Q: What surface of the target does this nanobody cover?

A: The modelled site spans helices, strands and loops of an archaeal polymerase nucleotidyl transferase domain-containing protein. Every structure and binding effect here is inferred by computation, not measured.

Q: The target sequence is: MEIIERRKKERTRIIEEAREWVSTLGFRLTVILIGSYARGDFNLWSDVDILLVSDVFQGNPLNRLKMVNPPPGYEVIPVNTYEFLENMRKKNVLIQEASKHGIILRDDLNLAKHLKKTEEQ

The starting binder, numbered sequentially and not by an antibody scheme, is: EVQLVESGGGLVQPGGSLTLSCAASGFTFGVHLDAWYRQAPGKKRELVAAIMGKTLRRYMDSVKGRFTISRDNAKNSVYLQMNSLRAEDTAVYYCAREPLISSDDPSWGQGTLVTVSS

Computed backbone of the complex, before any changes:
């Protein structure tokens, strides 16, 4: 099996596993895969980086993480809609990564259109 | 409020290496982006590298493969390992921290000068 085909299969497997995990979350979400799996430059030690947007996330980030139960090897960034839009306004590295390489896994909040707008600019 | 202090700049020959450090104080643990920017005389400040969380990293194209950003949460410090330095890397390097949960602007350090010259 060629290294390129093995890497494509691994990326697809990770994306499908992430979609399955996301389907277990019982509140409204927009979920964006970012980082090395989204870019395709992952290795054996890469985490699955997830930008998780929901208005259930308020206050302390550690309390937000307790509201989700991510699989081992996941790095979750739990922001609310206000915080997501503020990062959009600032055009910071998080948003640049999400716009350029992000893979939308779920979009209950209808936020994907904002990422395409940032990419075009 | 967080305060950032850069160190590790200096004069180095082309092909050399330097490690920049950024010590944060007044920092609260949380979701934030740490970055290194640089500014050469007469040029706009540009992003060099950024880090968020454990593994999310981004580099400008011209430094990819030569520079490595890292973070040590126990020491509340951010590092930039610069290898294979070139004359065009000469600039004042700034550390920045941007909170992702508030509307606050980034906090900036004072800068540390890196000069790559024979």
């Amino acid at each position: 099996m060629e290294i390129i085909e093995r890497r494509k299969k691994e990326r697809t497997r990770i994306i499908e596993e992430a979609r399955e995990w996301v389907s277990t979350l019982g509140f409204r979400l927009t979920v964006i895969l970012i980082g090395s799996y989204a870019r395709g430059d992952f290795n054996l030690w890469s985490d699955v980086d997830i930008l998780l947007v929901s208005d259930v996330f308020q206050g302390n980030p550690l309390n937000r993480l307790k509201m989700v139960n991510p699989p081992p090897g996941y790095e979750v960034i739990p922001v609310n809609t206000y915080e997501f839009l503020e990062n959009m306004r600032k055009k910071n590295v998080l948003i640049q990564e999400a716009s350029k390489h992000g893979i939308i896994l779920r979009d209950d909040l209808n936020l994907a259109k904002h990422l395409k707008k940032t990419e075009e600019q | 409020e967080v305060q950032l202090v850069e160190s590790g700049g200096g004069l180095v020959q082309p092909g050399g290496s330097l490690t920049l450090s950024c010590a944060a104080s007044g920092f609260t643990f949380g979701v934030h982006l740490d970055a290194w920017y640089r500014q050469a005389p007469g040029k706009k400040r540009e992003l060099v590298a950024a880090i968020m969380g454990k593994t999310l990293r981004r580099y400008m194209d011209s430094v990819k493969g030569r520079f490595t950003i890292s973070r040590d949460n126990a020491k509340n410090s951010v590092y930039l390992q610069m290898n294979s330095l070139r004359a065009e890397d000469t600039a004042v390097y700034y550390c920045a921290r941007e909170p992702l949960i508030s509307s606050d602007d980034p906090s900036w350090g004072q800068g540390t000068l890196v000069t790559v010259s024979s």

Tell me if L56T+I101R compromises binding.

A: Yes, predicted binding is compromised, so the start is retained. The edits put a small polar residue in CDR2 and a positive charge in CDR3. Neither design can be placed reliably on the target, and the two effects can't be separated.

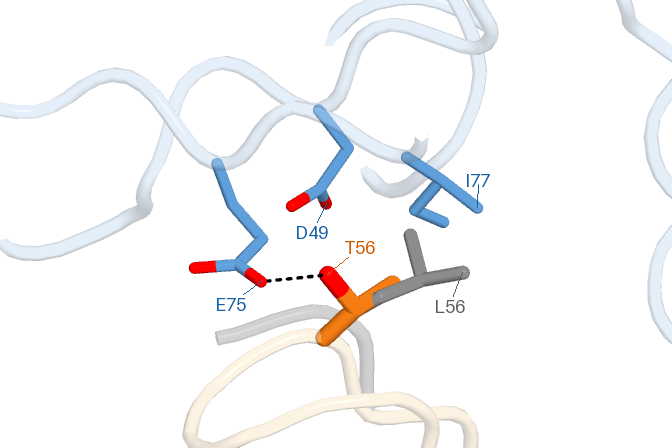
L56T near target D49, E75 and I77, with the old binder overlaid on the new pose, the old side chain gray, the new orange and target residues blue. The close-ups each come from a single predicted structure, whose polar contacts are dashed; the text goes by what most predictions agree on, which may be fewer bonds.

Q: Is the T55H mutant an improvement over the best design so far?

A: No, it's predicted to be on par, and is not kept. The binding geometry is uncertain with either threonine or histidine at this CDR2 position.

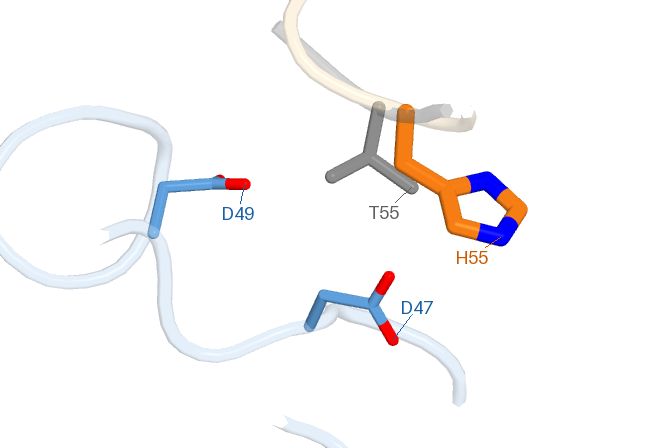
T55H with target D47 and D49.

Q: Judge the L33I mutant: does binding drop?

A: No, predicted binding climbs sharply, making this the best design so far. The binder now adopts a well-defined pose, with I33 in CDR1 against target N92. Isoleucine branches closer to the backbone than leucine, so the gain probably reflects shape.

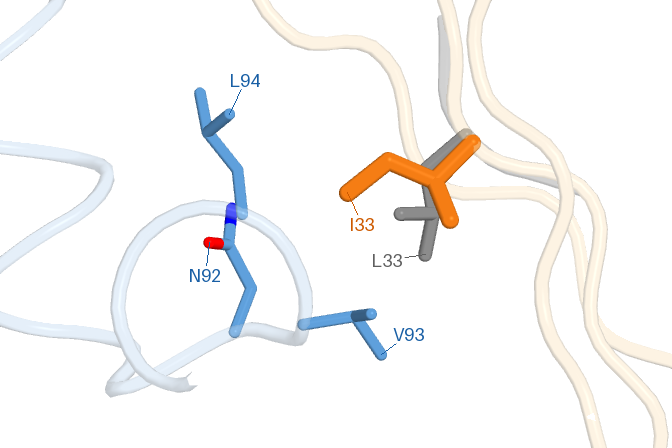
L33I with target N92, V93 and L94.

Q: Does L100G give better affinity?

A: No, far poorer predicted affinity. In CDR3, L100 rests against target I77 and L94, and its backbone hydrogen-bonds to target N87. With glycine, the pose becomes uncertain, plausibly because a hydrophobic anchor is gone and the loop is looser.

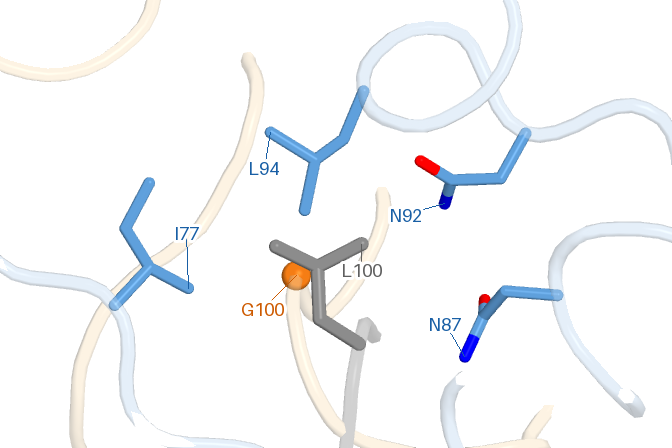
L100G with target I77, N87, N92 and L94.

Q: Explain what R57Q does to binding.

A: It leaves predicted binding about unchanged, so arginine stays. Either CDR2 residue only grazes target R39, which suggests that the charge here matters little.

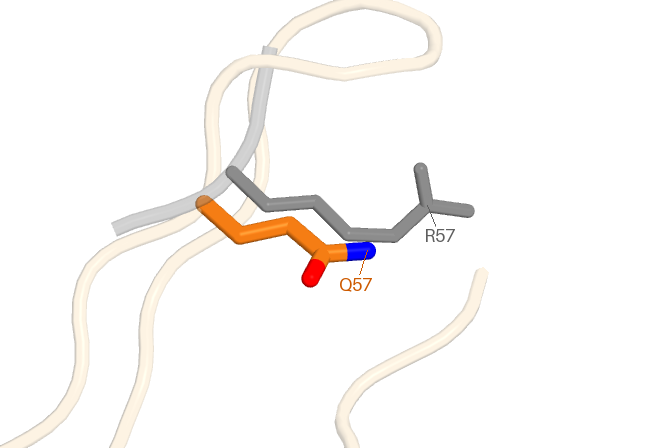
R57Q, with no target residue close enough to draw.

Q: Tell me if I101K compromises binding.

A: Yes, severely, in the prediction. The binder's I101 lies against target P61, R64 and E83, whereas the lysine mutant has no dependable placement. Despite its charged residues, this patch seems to favor nonpolar contact with the proline ring and the side-chain stems.

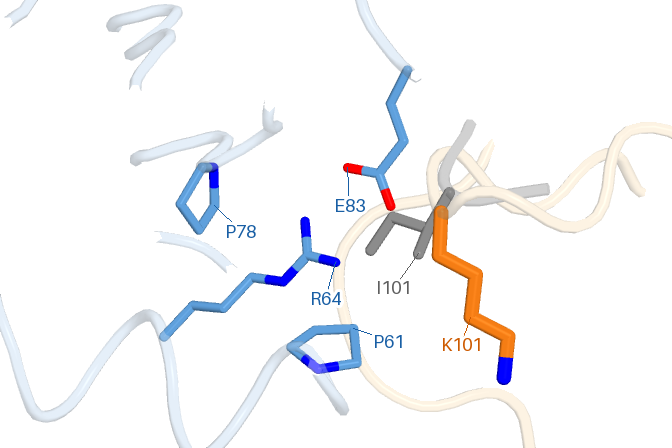
I101K with target P61, R64, P78 and E83.

Q: Is I101L an improvement over the best design so far?

A: Yes, a predicted improvement, and it carries forward. Leucine keeps the contacts with target P61, R64 and E83 and also reaches V79, while the backbone of binder P99 gains a hydrogen bond to target K90. A differently branched hydrophobic residue may seat CDR3 better.

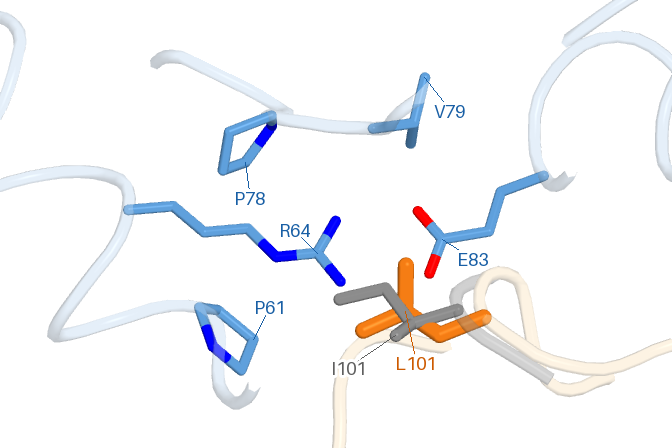
I101L with target P61, R64, V79 and E83.

Q: Judge the G53L mutant: does binding drop?

A: Yes, predicted binding drops. The CDR2 glycine just brushes target E75, while leucine presses on target D49, E75 and I77. New contacts form elsewhere, but binder I33 trades target N92 for L94, binder K54 loses its backbone hydrogen bond to target E75, and binder E98 loses its salt bridge to target K90. The bulk appears to shift the binder off useful polar contacts.

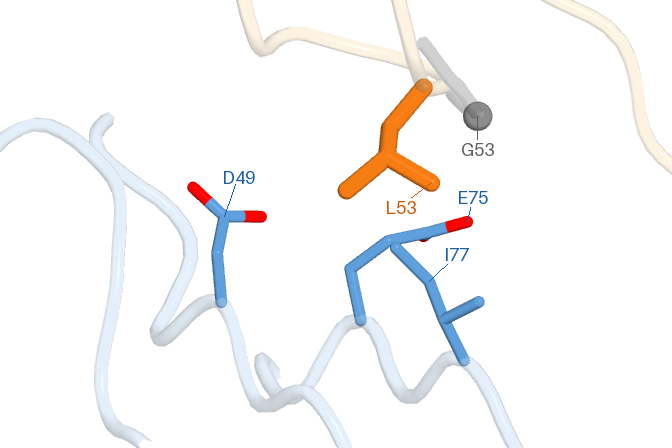
G53L with target D49, E75 and I77.

Q: Does S102I give better affinity?

A: No, much poorer affinity is expected. S102 in CDR3 hardly meets target K90, yet isoleucine leaves the pose unresolved. So faint a contact doesn't explain the loss.

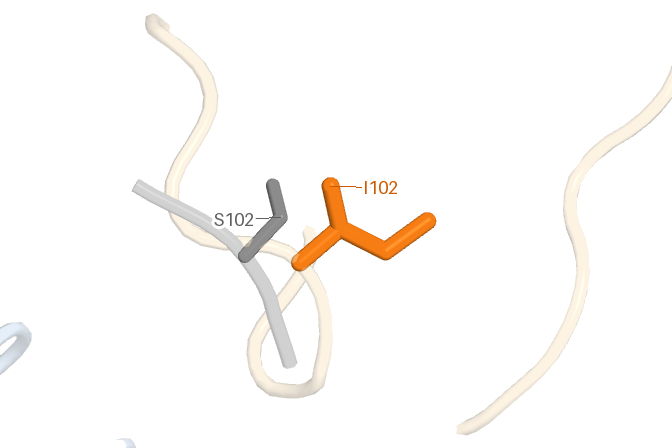
S102I, with no target residue close enough to draw.

Q: Explain what L56Y does to binding.

A: It greatly impairs modelled binding. The CDR2 leucine sits against target I34. Tyrosine instead meets target G35, D49, L94 and E97, hydrogen-bonding to the last. Binder I33 and M52 find new partners, but both lose target V93, and I33 also loses target N92. The larger ring may pry its neighbors from a better fit.

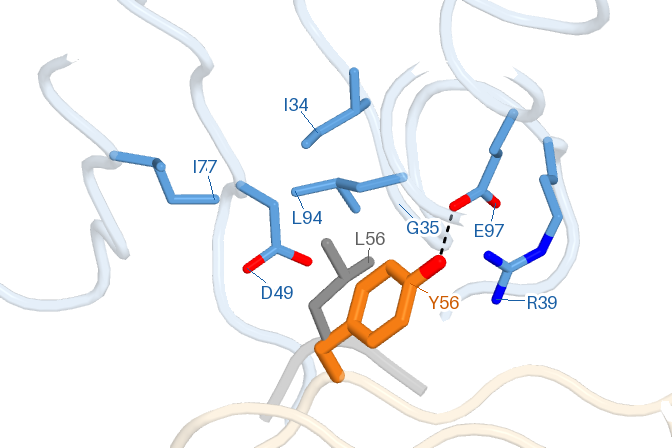
L56Y with target I34, G35, D49, L94 and E97.

Q: Tell me if E98A compromises binding.

A: Yes, predicted binding is badly compromised. E98 in CDR3 forms a salt bridge with target K90 and both touches and hydrogen-bonds to target N92. Alanine can make neither polar link, which probably explains why no reliable pose remains.

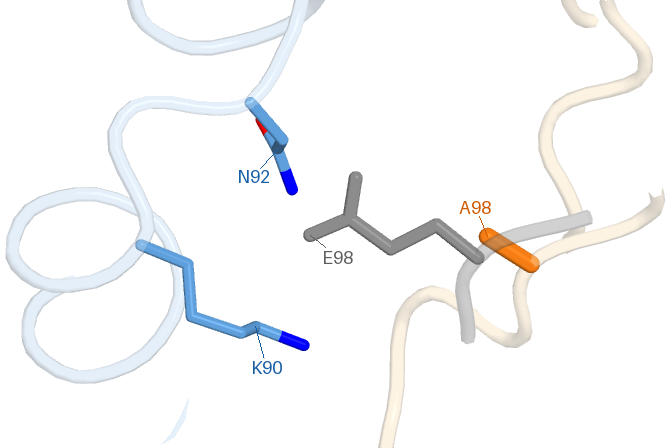
E98A with target K90 and N92.

Q: Is E98D an improvement over the best design so far?

A: Yes, a computed improvement, and it is kept. Aspartate gives up the packing against target N92 but preserves both polar links. Binder I33 gains contact with target L94, binder R58 a salt bridge to target E97, and binder S103 a backbone hydrogen bond to target R89. The shorter acid may draw the surfaces together.

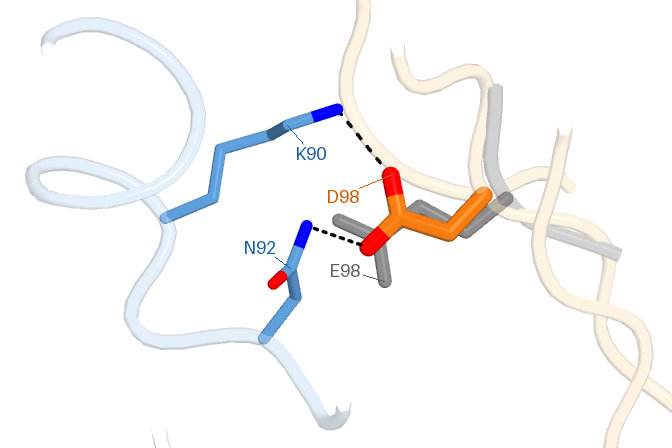
E98D with target K90 and N92.

Q: Judge the T55S+P99N mutant: does binding drop?

A: No, predicted binding climbs, and both edits carry forward. In CDR2, serine keeps threonine's hydrogen bond to target D47 and adds side-chain and backbone bonds to target E75. In CDR3, asparagine keeps proline's backbone bond to target K90, and binder S102 gains one too. The added bonds may help, but neither edit can be credited alone.

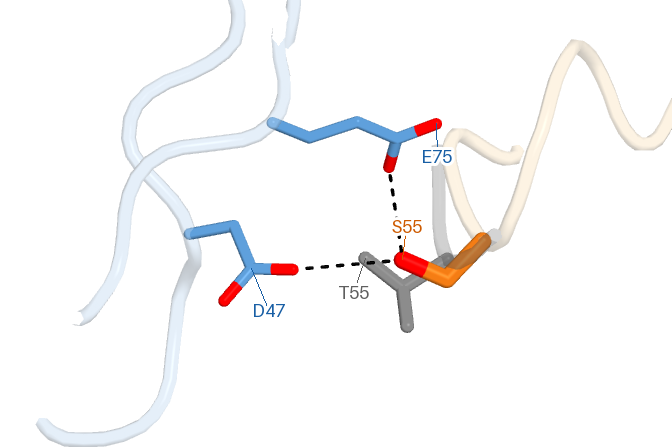
T55S with target D47 and E75.

Q: Does I33V+N99G give better affinity?

A: No, far poorer computed affinity. Binder I33 spans target N92, V93 and L94, while valine reaches only V93. Glycine retains the backbone bond to target K90, but binder V31 loses target P61 and binder S103 loses its bond to target R89. Thinner packing, a floppier CDR3 or both could be responsible.

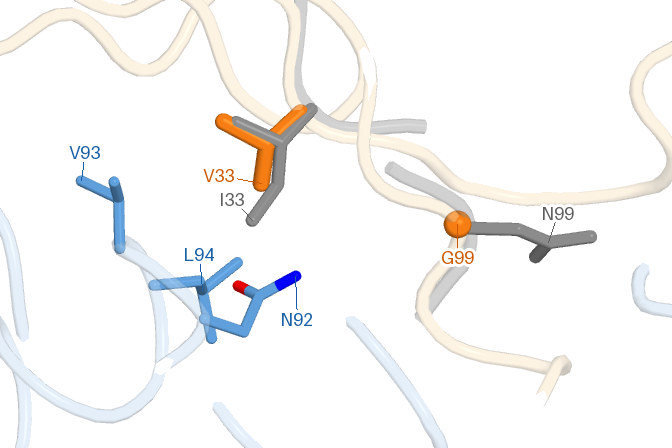
I33V+N99G with target N92, V93 and L94.

Q: Explain what S103Y does to binding.

A: It impairs predicted binding. Both CDR3 residues contact target E86, but tyrosine lacks serine's backbone hydrogen bond to target R89, perhaps because its ring displaces the loop.

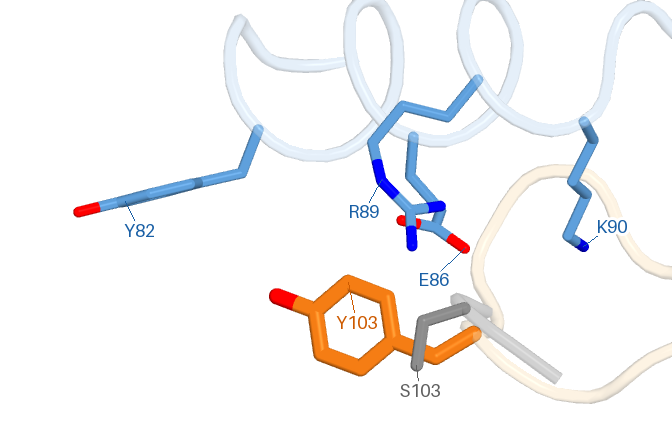
S103Y with target Y82, E86, R89 and K90.

Q: Tell me if R58K compromises binding.

A: No, predicted binding is about the same, and arginine stays. This CDR2 position swaps a hydrogen bond to target Q96 for packing and a salt bridge with target E97, apparently an even trade.

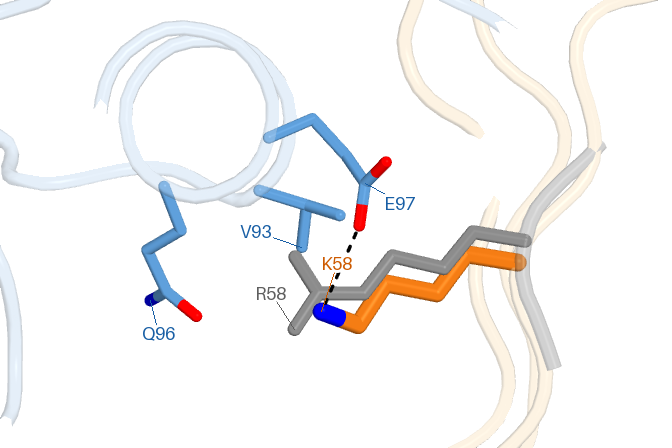
R58K with target V93, Q96 and E97.

Q: Which design is best overall?

A: The one carrying L33I+T55S+E98D+P99N+I101L, which has a confidently modelled interface and is predicted to bind far better than the start: EVQLVESGGGLVQPGGSLTLSCAASGFTFGVHIDAWYRQAPGKKRELVAAIMGKSLRRYMDSVKGRFTISRDNAKNSVYLQMNSLRAEDTAVYYCARDNLLSSDDPSWGQGTLVTVSS

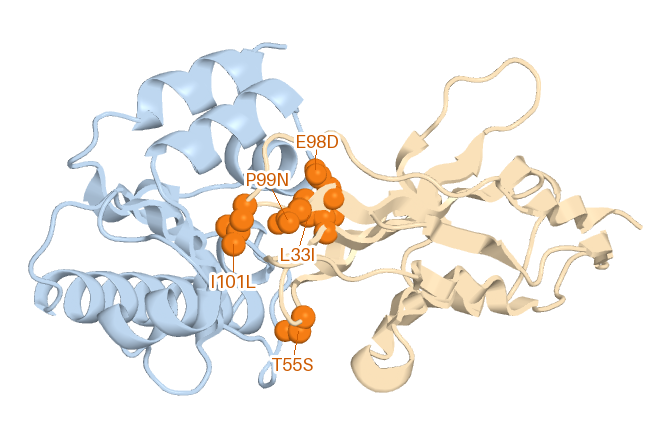
The final complex, with the target pale blue, the binder pale orange and side chains that differ from the start as orange spheres.

Q: What does this target want from a binder?

A: The predictions favor closely fitted aliphatic side chains: binder I33 on target N92, V93 and L94, binder L100 on target L94, binder L101 on target P61, R64 and E83, and binder L56 on target I34 and D49.

They also favor a polar network. A short acid at binder position 98 engages target K90 and N92, while the CDR3 backbone bonds to target N87, R89 and K90. Binder S55, favored together with N99, bonds to target D47 and E75.

Binder positions 57 and 58 tolerate the polar swaps tried. The predictions argue against bulky residues at binder 53, 102 and 103, tyrosine at 56, lysine at 101, stripping the side chain at 98 or 100, and shrinking 33 and 99 together. Extra contacts from a larger residue seem not to pay when they displace existing ones.